The target is hydroxymethylpyrimidine kinase from Pseudomonadota.

Target sequence: MKRINALTIAGTDPSGGAGIQADLKAFSALGAYGTSVITALVAQNTRGVQSVYHIEPAFVAAQLDSVLSDVRIDSAKIGMLANADIVRAVGERLRHYKLPYVVLDTVMLAKSGDPLLAPEAVGSIRRELMPLVSIITPNLPEAAALLACAPAQNEIANA

Starting minibinder sequence: SKIIIISKDDLEKIMKEAVEEIKKGKKKGKSNRELIIELIKKLSEYIKKKIKGNDKTLKILAHLLIASFFEEIKEILYN

Predicted structure:
Amino acid sequence: MKRINALTIAGTDPSGGAGIQADLKAFSALGAYGTSVITALVAQNTRGVQSVYHIEPAFVAAQLDSVLSDVRIDSAKIGMLANADIVRAVGERLRHYKLPYVVLDTVMLAKSGDPLLAPEAVGSIRRELMPLVSIITPNLPEAAALLACAPAQNEIANA
Amino acid sequence: SKIIIISKDDLEKIMKEAVEEIKKGKKKGKSNRELIIELIKKLSEYIKKKIKGNDKTLKILAHLLIASFFEEIKEILYN
């Protein structure tokens, strides 16, 4: 089988336990060639999140274009997206590039419990990303938040 | 047309159980690479129950899903 080229689209974790840092390490351990697009710079450690710097949506799009126009991406994992504008930027590029396998990890909170996703972005994820992805992996609170949105909610409860 | 939904809570449980089973086998001198291949295989069998696909597709989906559980992967890599 050809080497899997994998993309993570998420925020950072400088402590290495989450975010694109953890994803890239996991991809490497699994034998995949990992690539990343950063949605937010997060100052955090194992005790919590101290500060979040959101990347401009246009620059998220620019990173996506740099990777997706050049590297054959077989699979993508979407993690922390921060806000609705970044959700839309990611959705536009997924519609354009049409990746074969996309998993959406519906991240809303950090491991510490600190909020990472703006509340209005939940609707944007439901409407603009979910139609474009292969799999979503919500936990119970995330599923409940997504069910508060428009049609296809019946399928979220199945698992 | 239908989005496939897999519970993160269920995946976490499966990952923790798989890692514990794999660690019991670690005493037999298997490399970290061999243990990761076993983890991919276990999750691929779980995914096969949820998604129809050939072995290549199931392996691709398994490693995307496993990537969300780096804490569990750390148990294999660093312990």

All structures and binding outcomes here are computed predictions, not measurements.

Problem: The binder's loop residue Ile5 rests against target Ile136, Pro138 and Ile156. What is the expected binding outcome of Ile5→Val?

Solution: Probably unchanged binding, so the starting design remains the reference. Valine keeps target Ile136 and Pro138 but no longer reaches Ile156, a contact that seems dispensable.

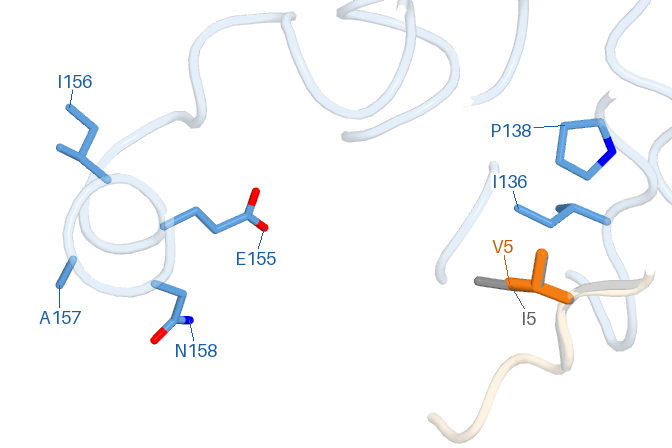
Ile5→Val near target Ile136, Pro138 and Ile156, with the old side chain gray, the new one orange and target residues blue. Throughout, dashed lines are the polar contacts of just the one model drawn; the text counts only contacts that most of the models share.

Problem: Lys2, in the same binder loop, has no lasting contact with the target. How would you characterise the effect of Lys2→Tyr?

Solution: Strongly unfavourable: predicted binding suffers, and the mutant is dropped. Tyrosine only grazes target Ser134, and the contacts do not explain the loss.

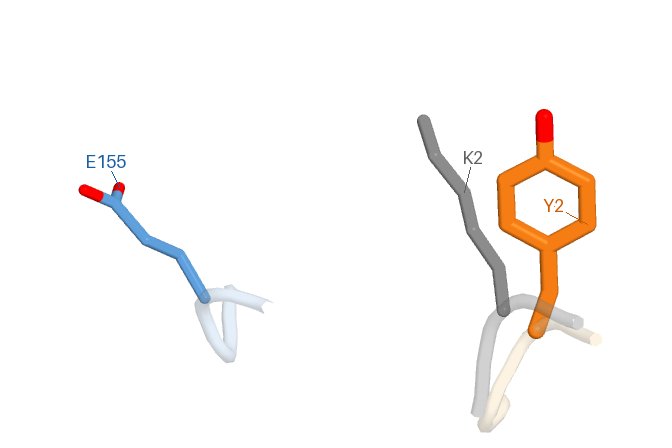
Lys2→Tyr with target Glu155.

Problem: Leu11, in the binder's first helix, leans on target Thr137, while Lys56, in its third, has no steady partner. Do Leu11→His and Lys56→Glu together improve or worsen binding?

Solution: They worsen predicted binding greatly, and neither is kept. Histidine only brushes target Thr137, glutamate only brushes target Lys2, and binder Asp9 loses target Asn139 and Leu140. Poorer packing at position 11 or a negative charge at 56 could be responsible.

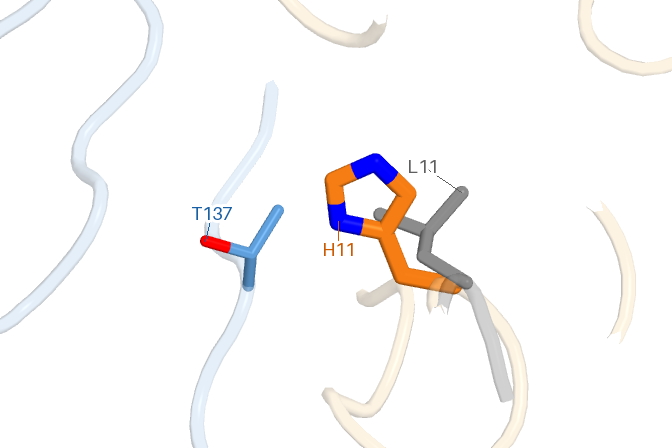
Leu11→His with target Thr137.

Problem: Lys8, in the binder's first helix, forms salt bridges with target Asp105 and Glu142 and a backbone hydrogen bond with Pro138. Leu64, in the third helix, lies against target Ser75, Ala76, Tyr101 and Val103. Is Lys8→Asn with Leu64→Tyr beneficial, detrimental or neutral?

Solution: Highly detrimental in the prediction, which finds no reliable bound arrangement. Asparagine cannot form salt bridges, and tyrosine may crowd the site, but their effects cannot be separated. The reference stands.

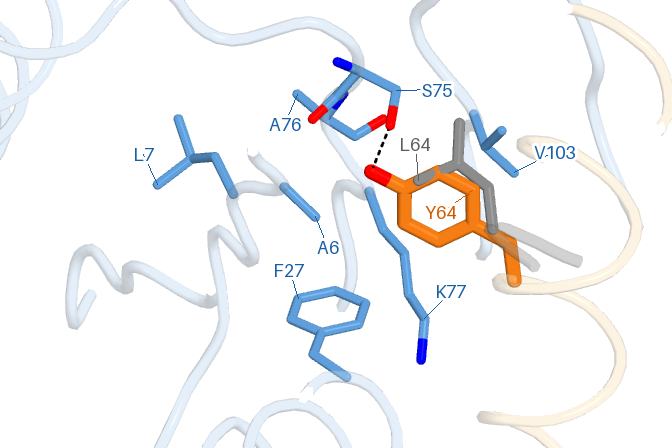
Leu64→Tyr among target Phe27, Ser75, Ala76, Lys77 and Val103.

Problem: Binder Leu64 offers only nonpolar contact to target Ser75, Ala76, Tyr101 and Val103. What is the expected outcome of Leu64→Gln alone?

Solution: Probably improved binding, and this mutant becomes the reference. Glutamine hydrogen-bonds to the backbones of target Leu7 and Ser75 and to the Ser75 side chain, while touching Phe27, Lys77 and Val103. Binder Ser68 also gains a hydrogen bond to target Asp105. The amide likely satisfies polar groups that leucine could only cover.

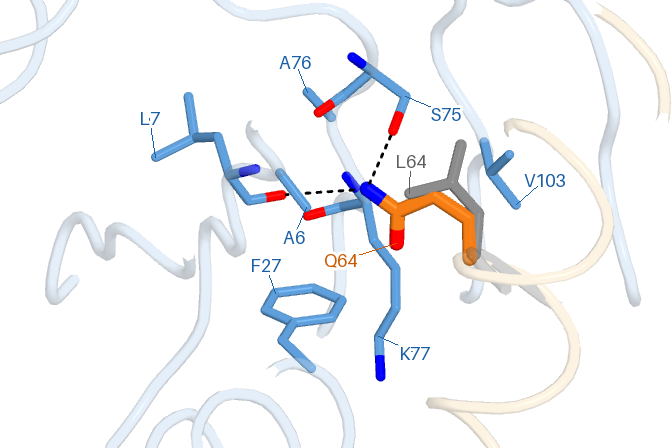
Leu64→Gln among target Leu7, Phe27, Ser75, Lys77 and Val103.

Problem: The binder's loop residue Ile6 contacts target Ile135 and bonds backbone to backbone with Ile136. Glu71, in its fourth helix, skims target Gly17. How would you characterise Ile6→Thr with Glu71→Asn?

Solution: Very unfavourable: predicted binding falls sharply, with no dependable docking, and both are discarded. Threonine may suit the hydrophobic Ile135 poorly, though removing the charge at position 71 could also matter.

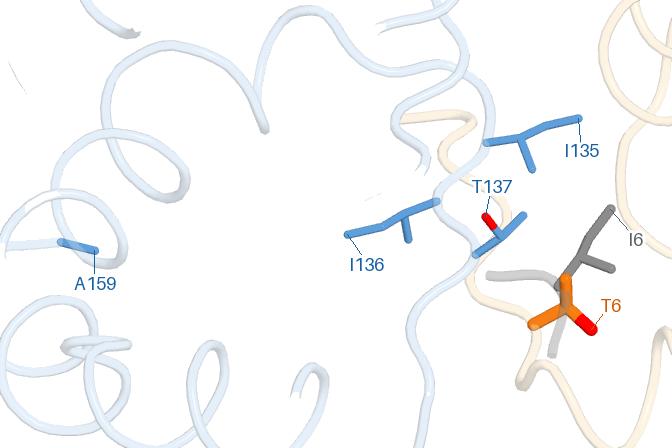
Ile6→Thr beside target Ile135, Ile136 and Thr137.

Problem: Phe70, in the binder's fourth helix, lies across Ala22, Lys25 and Ala26 of a target helix. Does Phe70→Leu improve or worsen binding?

Solution: It is predicted to worsen it severely, leaving the binder's placement uncertain, so phenylalanine stays. A broad, flat ring probably covers these small alanines and the lysine's carbon chain better than a branched side chain can.

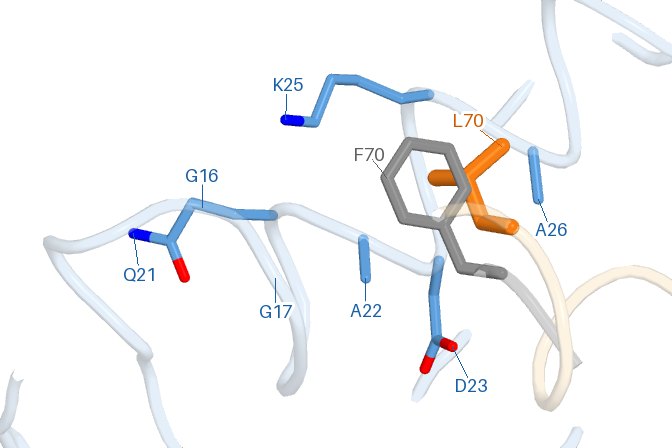
Phe70→Leu overlaid on the reference pose, near target Ala22, Lys25 and Ala26.

Problem: Ile66, in the binder's third helix, touches target Leu30. Which label fits Ile66→Phe: beneficial, detrimental or neutral?

Solution: Detrimental, as modelled, and it is not retained. Phenylalanine finds no stable contact, and binder His63 and Leu77 lose target Ile4 and Ala29, respectively. The ring probably fits poorly beside Leu30 and shifts its neighbours.

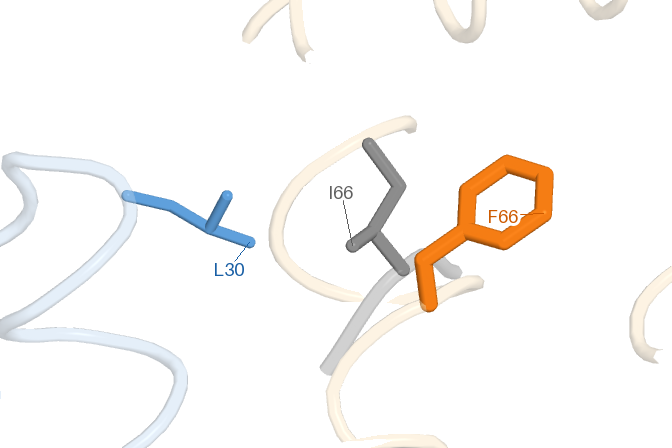
Ile66→Phe with target Leu30.

Problem: Leu61, also in the binder's third helix, sits against target Tyr101 and Ile135. What binding outcome is expected of Leu61→Arg?

Solution: Probably much diminished binding, so leucine remains. Arginine keeps both partners and adds a hydrogen bond to target Ser134, but binder Ile4, Ile60 and Gln64 lose target Ile135, Asp74 and Lys77, respectively. The new bond apparently cannot repay placing a long, charged side chain in a hydrophobic patch.

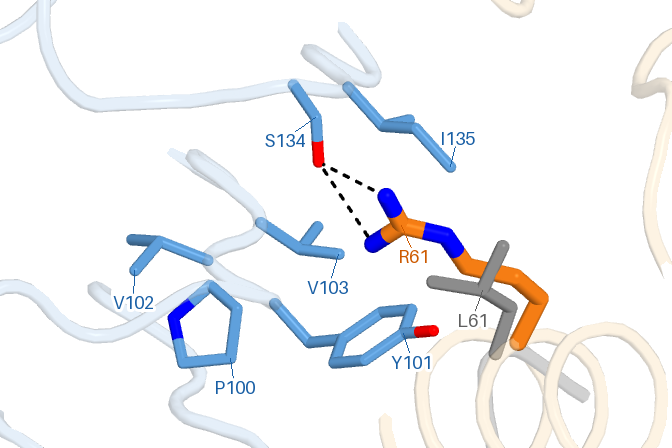
Leu61→Arg near target Tyr101, Ser134 and Ile135.

Problem: The binder's loop residue Ile4 pairs with the backbones of target Ser134 and Ile136 and touches Ile135. Binder Gln64 hydrogen-bonds to target Leu7 and Ser75. How would you characterise Ile4→Val with Gln64→Arg?

Solution: Markedly unfavourable for predicted binding, and the reference is unchanged. Valine keeps the backbone pairing but loses target Ile135. Arginine still bonds to the side chain of target Ser75 but gives up the Leu7 and Ser75 backbone bonds. That loss, plus a positive charge near target Lys77, is a plausible cause, though neither mutation is tested alone.

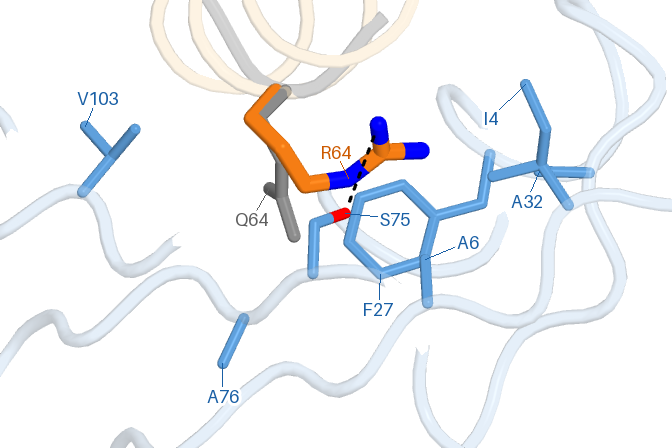
Gln64→Arg among target Ala6, Phe27, Ser75 and Val103.

Problem: The binder's loop residue Ser7 lightly touches target Pro138 and Ala159, and Lys56 in its third helix now contacts target Met1. Do Ser7→Asp and Lys56→Arg improve or worsen binding?

Solution: They improve predicted binding, and both enter the reference. Aspartate rests on target Ile156. Arginine forms a salt bridge with target Asp74 and hydrogen-bonds to the backbones of Lys2 and Arg3, although it approaches the like-charged Arg72. Its guanidinium group can serve several acceptors at once, which may help, but the gain belongs to the pair.

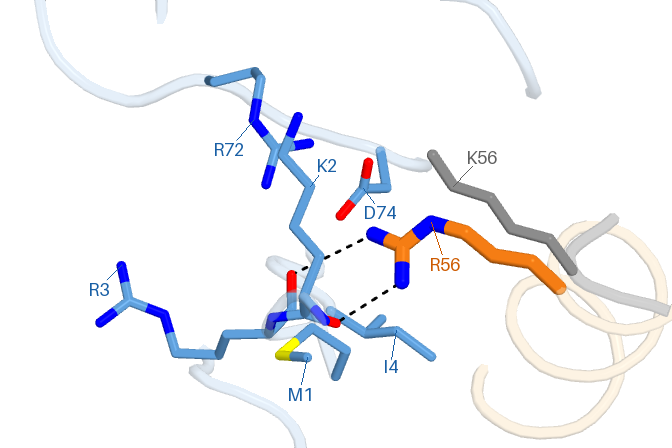
Lys56→Arg near target Lys2, Arg3, Arg72 and Asp74.

Problem: In the binder's third helix, Ala67 meets target Phe27 and Ser68 hydrogen-bonds to target Asp105. Is Ala67→Asp with Ser68→His beneficial, detrimental or neutral?

Solution: Severely detrimental by prediction, with no convincing complex, so both are set aside. Aspartate would press a charge against an aromatic ring, and histidine may be too bulky to replace serine. Either could account for the result.

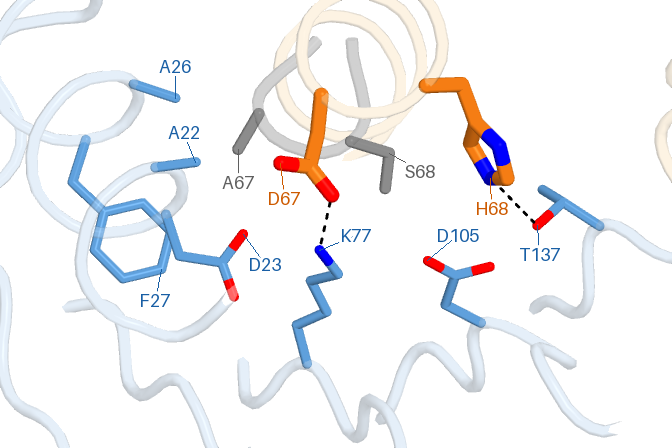
Ala67→Asp and Ser68→His near target Asp23, Phe27, Lys77 and Asp105.

Problem: Binder Phe70 still covers target Ala22, Lys25 and Ala26. What is the expected outcome of Phe70→Tyr?

Solution: Probably unchanged binding, and the reference stays. Tyrosine covers the same residues, and its hydroxyl adds no hydrogen bond to the target. Alongside the leucine mutant, this suggests that the ring is what matters.

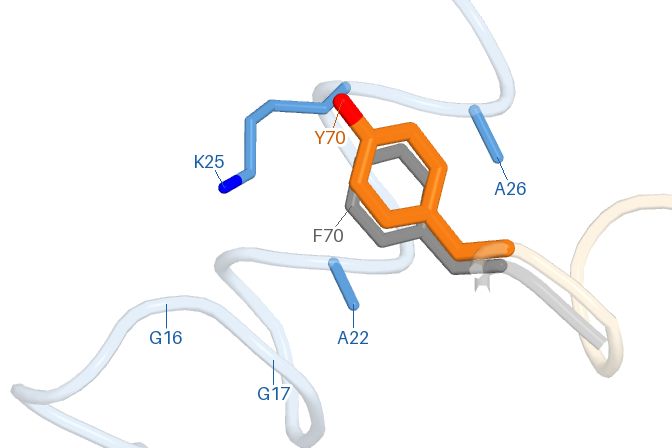
Phe70→Tyr against target Ala22, Lys25 and Ala26.

Problem: In the binder's opening loop, Ile3 contacts target Met130, Val133 and Ile136, while Ile4 pairs with the backbones of target Ser134 and Ile136. How would you characterise Ile3→Pro with Ile4→Thr?

Solution: Neutral: predicted binding is about the same, and neither is adopted. Proline keeps the same partners and adds target Ile135, while threonine preserves the pairing. Position 4 seems to work mainly through its backbone, which would also point to arginine rather than valine in the Ile4→Val, Gln64→Arg mutant.

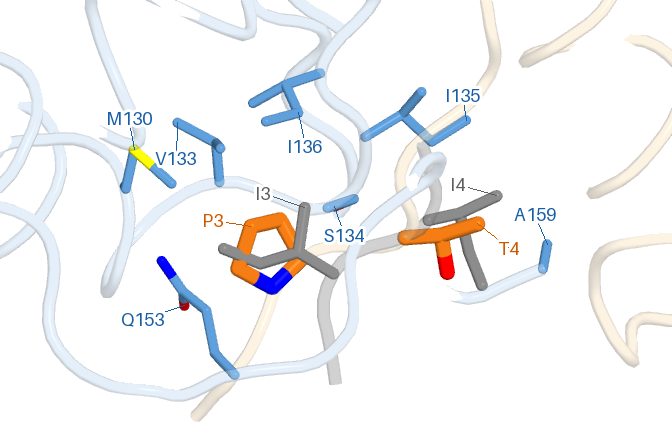
Ile3→Pro and Ile4→Thr along target Met130, Val133, Ser134, Ile135 and Ile136.

Problem: His63, in the binder's third helix, touches target Ile4 and Leu30 and hydrogen-bonds to the Leu30 backbone. Does His63→Ile improve or worsen binding?

Solution: It improves binding in the prediction, making this mutant the reference. Isoleucine gives up the hydrogen bond but keeps target Ile4 and Leu30 and adds Phe27 and Ala32. These side chains are all nonpolar, so fuller hydrophobic packing likely outweighs the lost bond.

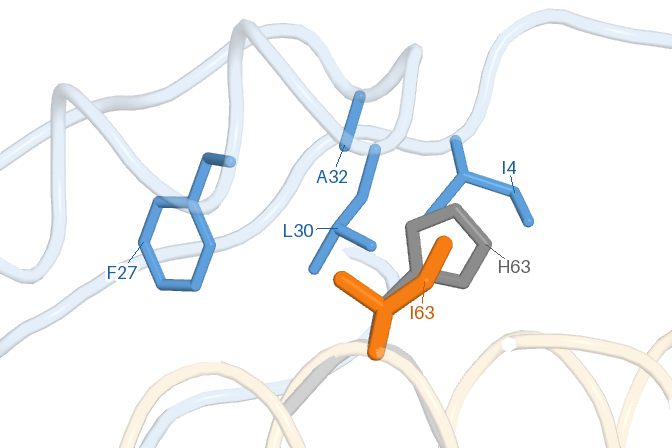
His63→Ile among target Ile4, Phe27, Leu30 and Ala32.

Problem: With Ile63 in place, binder Phe70 still lies on target Ala22, Lys25 and Ala26. Is Phe70→Tyr now beneficial, detrimental or neutral?

Solution: Neutral again in the prediction, so phenylalanine is kept. The contacts are unchanged, suggesting that either ring serves.

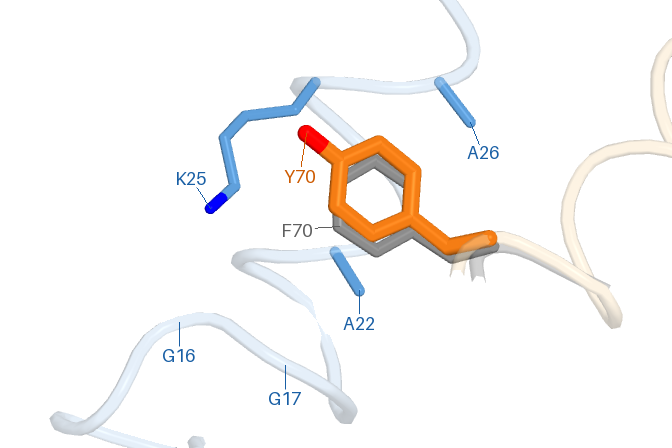
Phe70→Tyr beside target Ala22, Lys25 and Ala26.

The best design carries Ser7→Asp, Lys56→Arg, His63→Ile and Leu64→Gln. It is predicted to bind far better than the starting design, with a confidently modelled interface.

Final sequence: SKIIIIDKDDLEKIMKEAVEEIKKGKKKGKSNRELIIELIKKLSEYIKKKIKGNDRTLKILAIQLIASFFEEIKEILYN

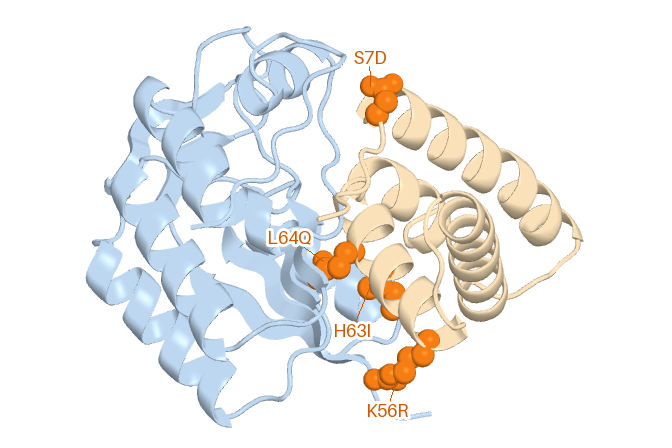
The final complex, with the target pale blue, the binder pale orange and side chains that differ from the start as orange spheres.

The predictions favour a binder whose positions 4 and 6 pair backbone to backbone with target Ser134 and Ile136, with some side-chain freedom at 3 to 5. They favour nonpolar packing from Ile6 and Leu61 on target Ile135, from Ile63, Ile66 and Ala67 around target Phe27 and Leu30, and from an aromatic ring at 70 over target Ala22, Lys25 and Ala26.

Polar side chains are favoured where they have matching partners, most clearly Gln64 at target Leu7 and Ser75. The best design also sets Lys8 and Ser68 against target Asp105 and Arg56 against target Asp74, although none of these was changed alone and Arg56 arrived with Asp7.

The predictions argue against tyrosine at binder position 2, arginine at 61, phenylalanine at 66 and leucine at 70. On the weaker evidence of paired mutations, they also discourage removing the positive charge at 8 or reversing it at 56, placing polar residues at 6 or 11, lengthening or bulking up 64, and putting charge or bulk at 67 and 68.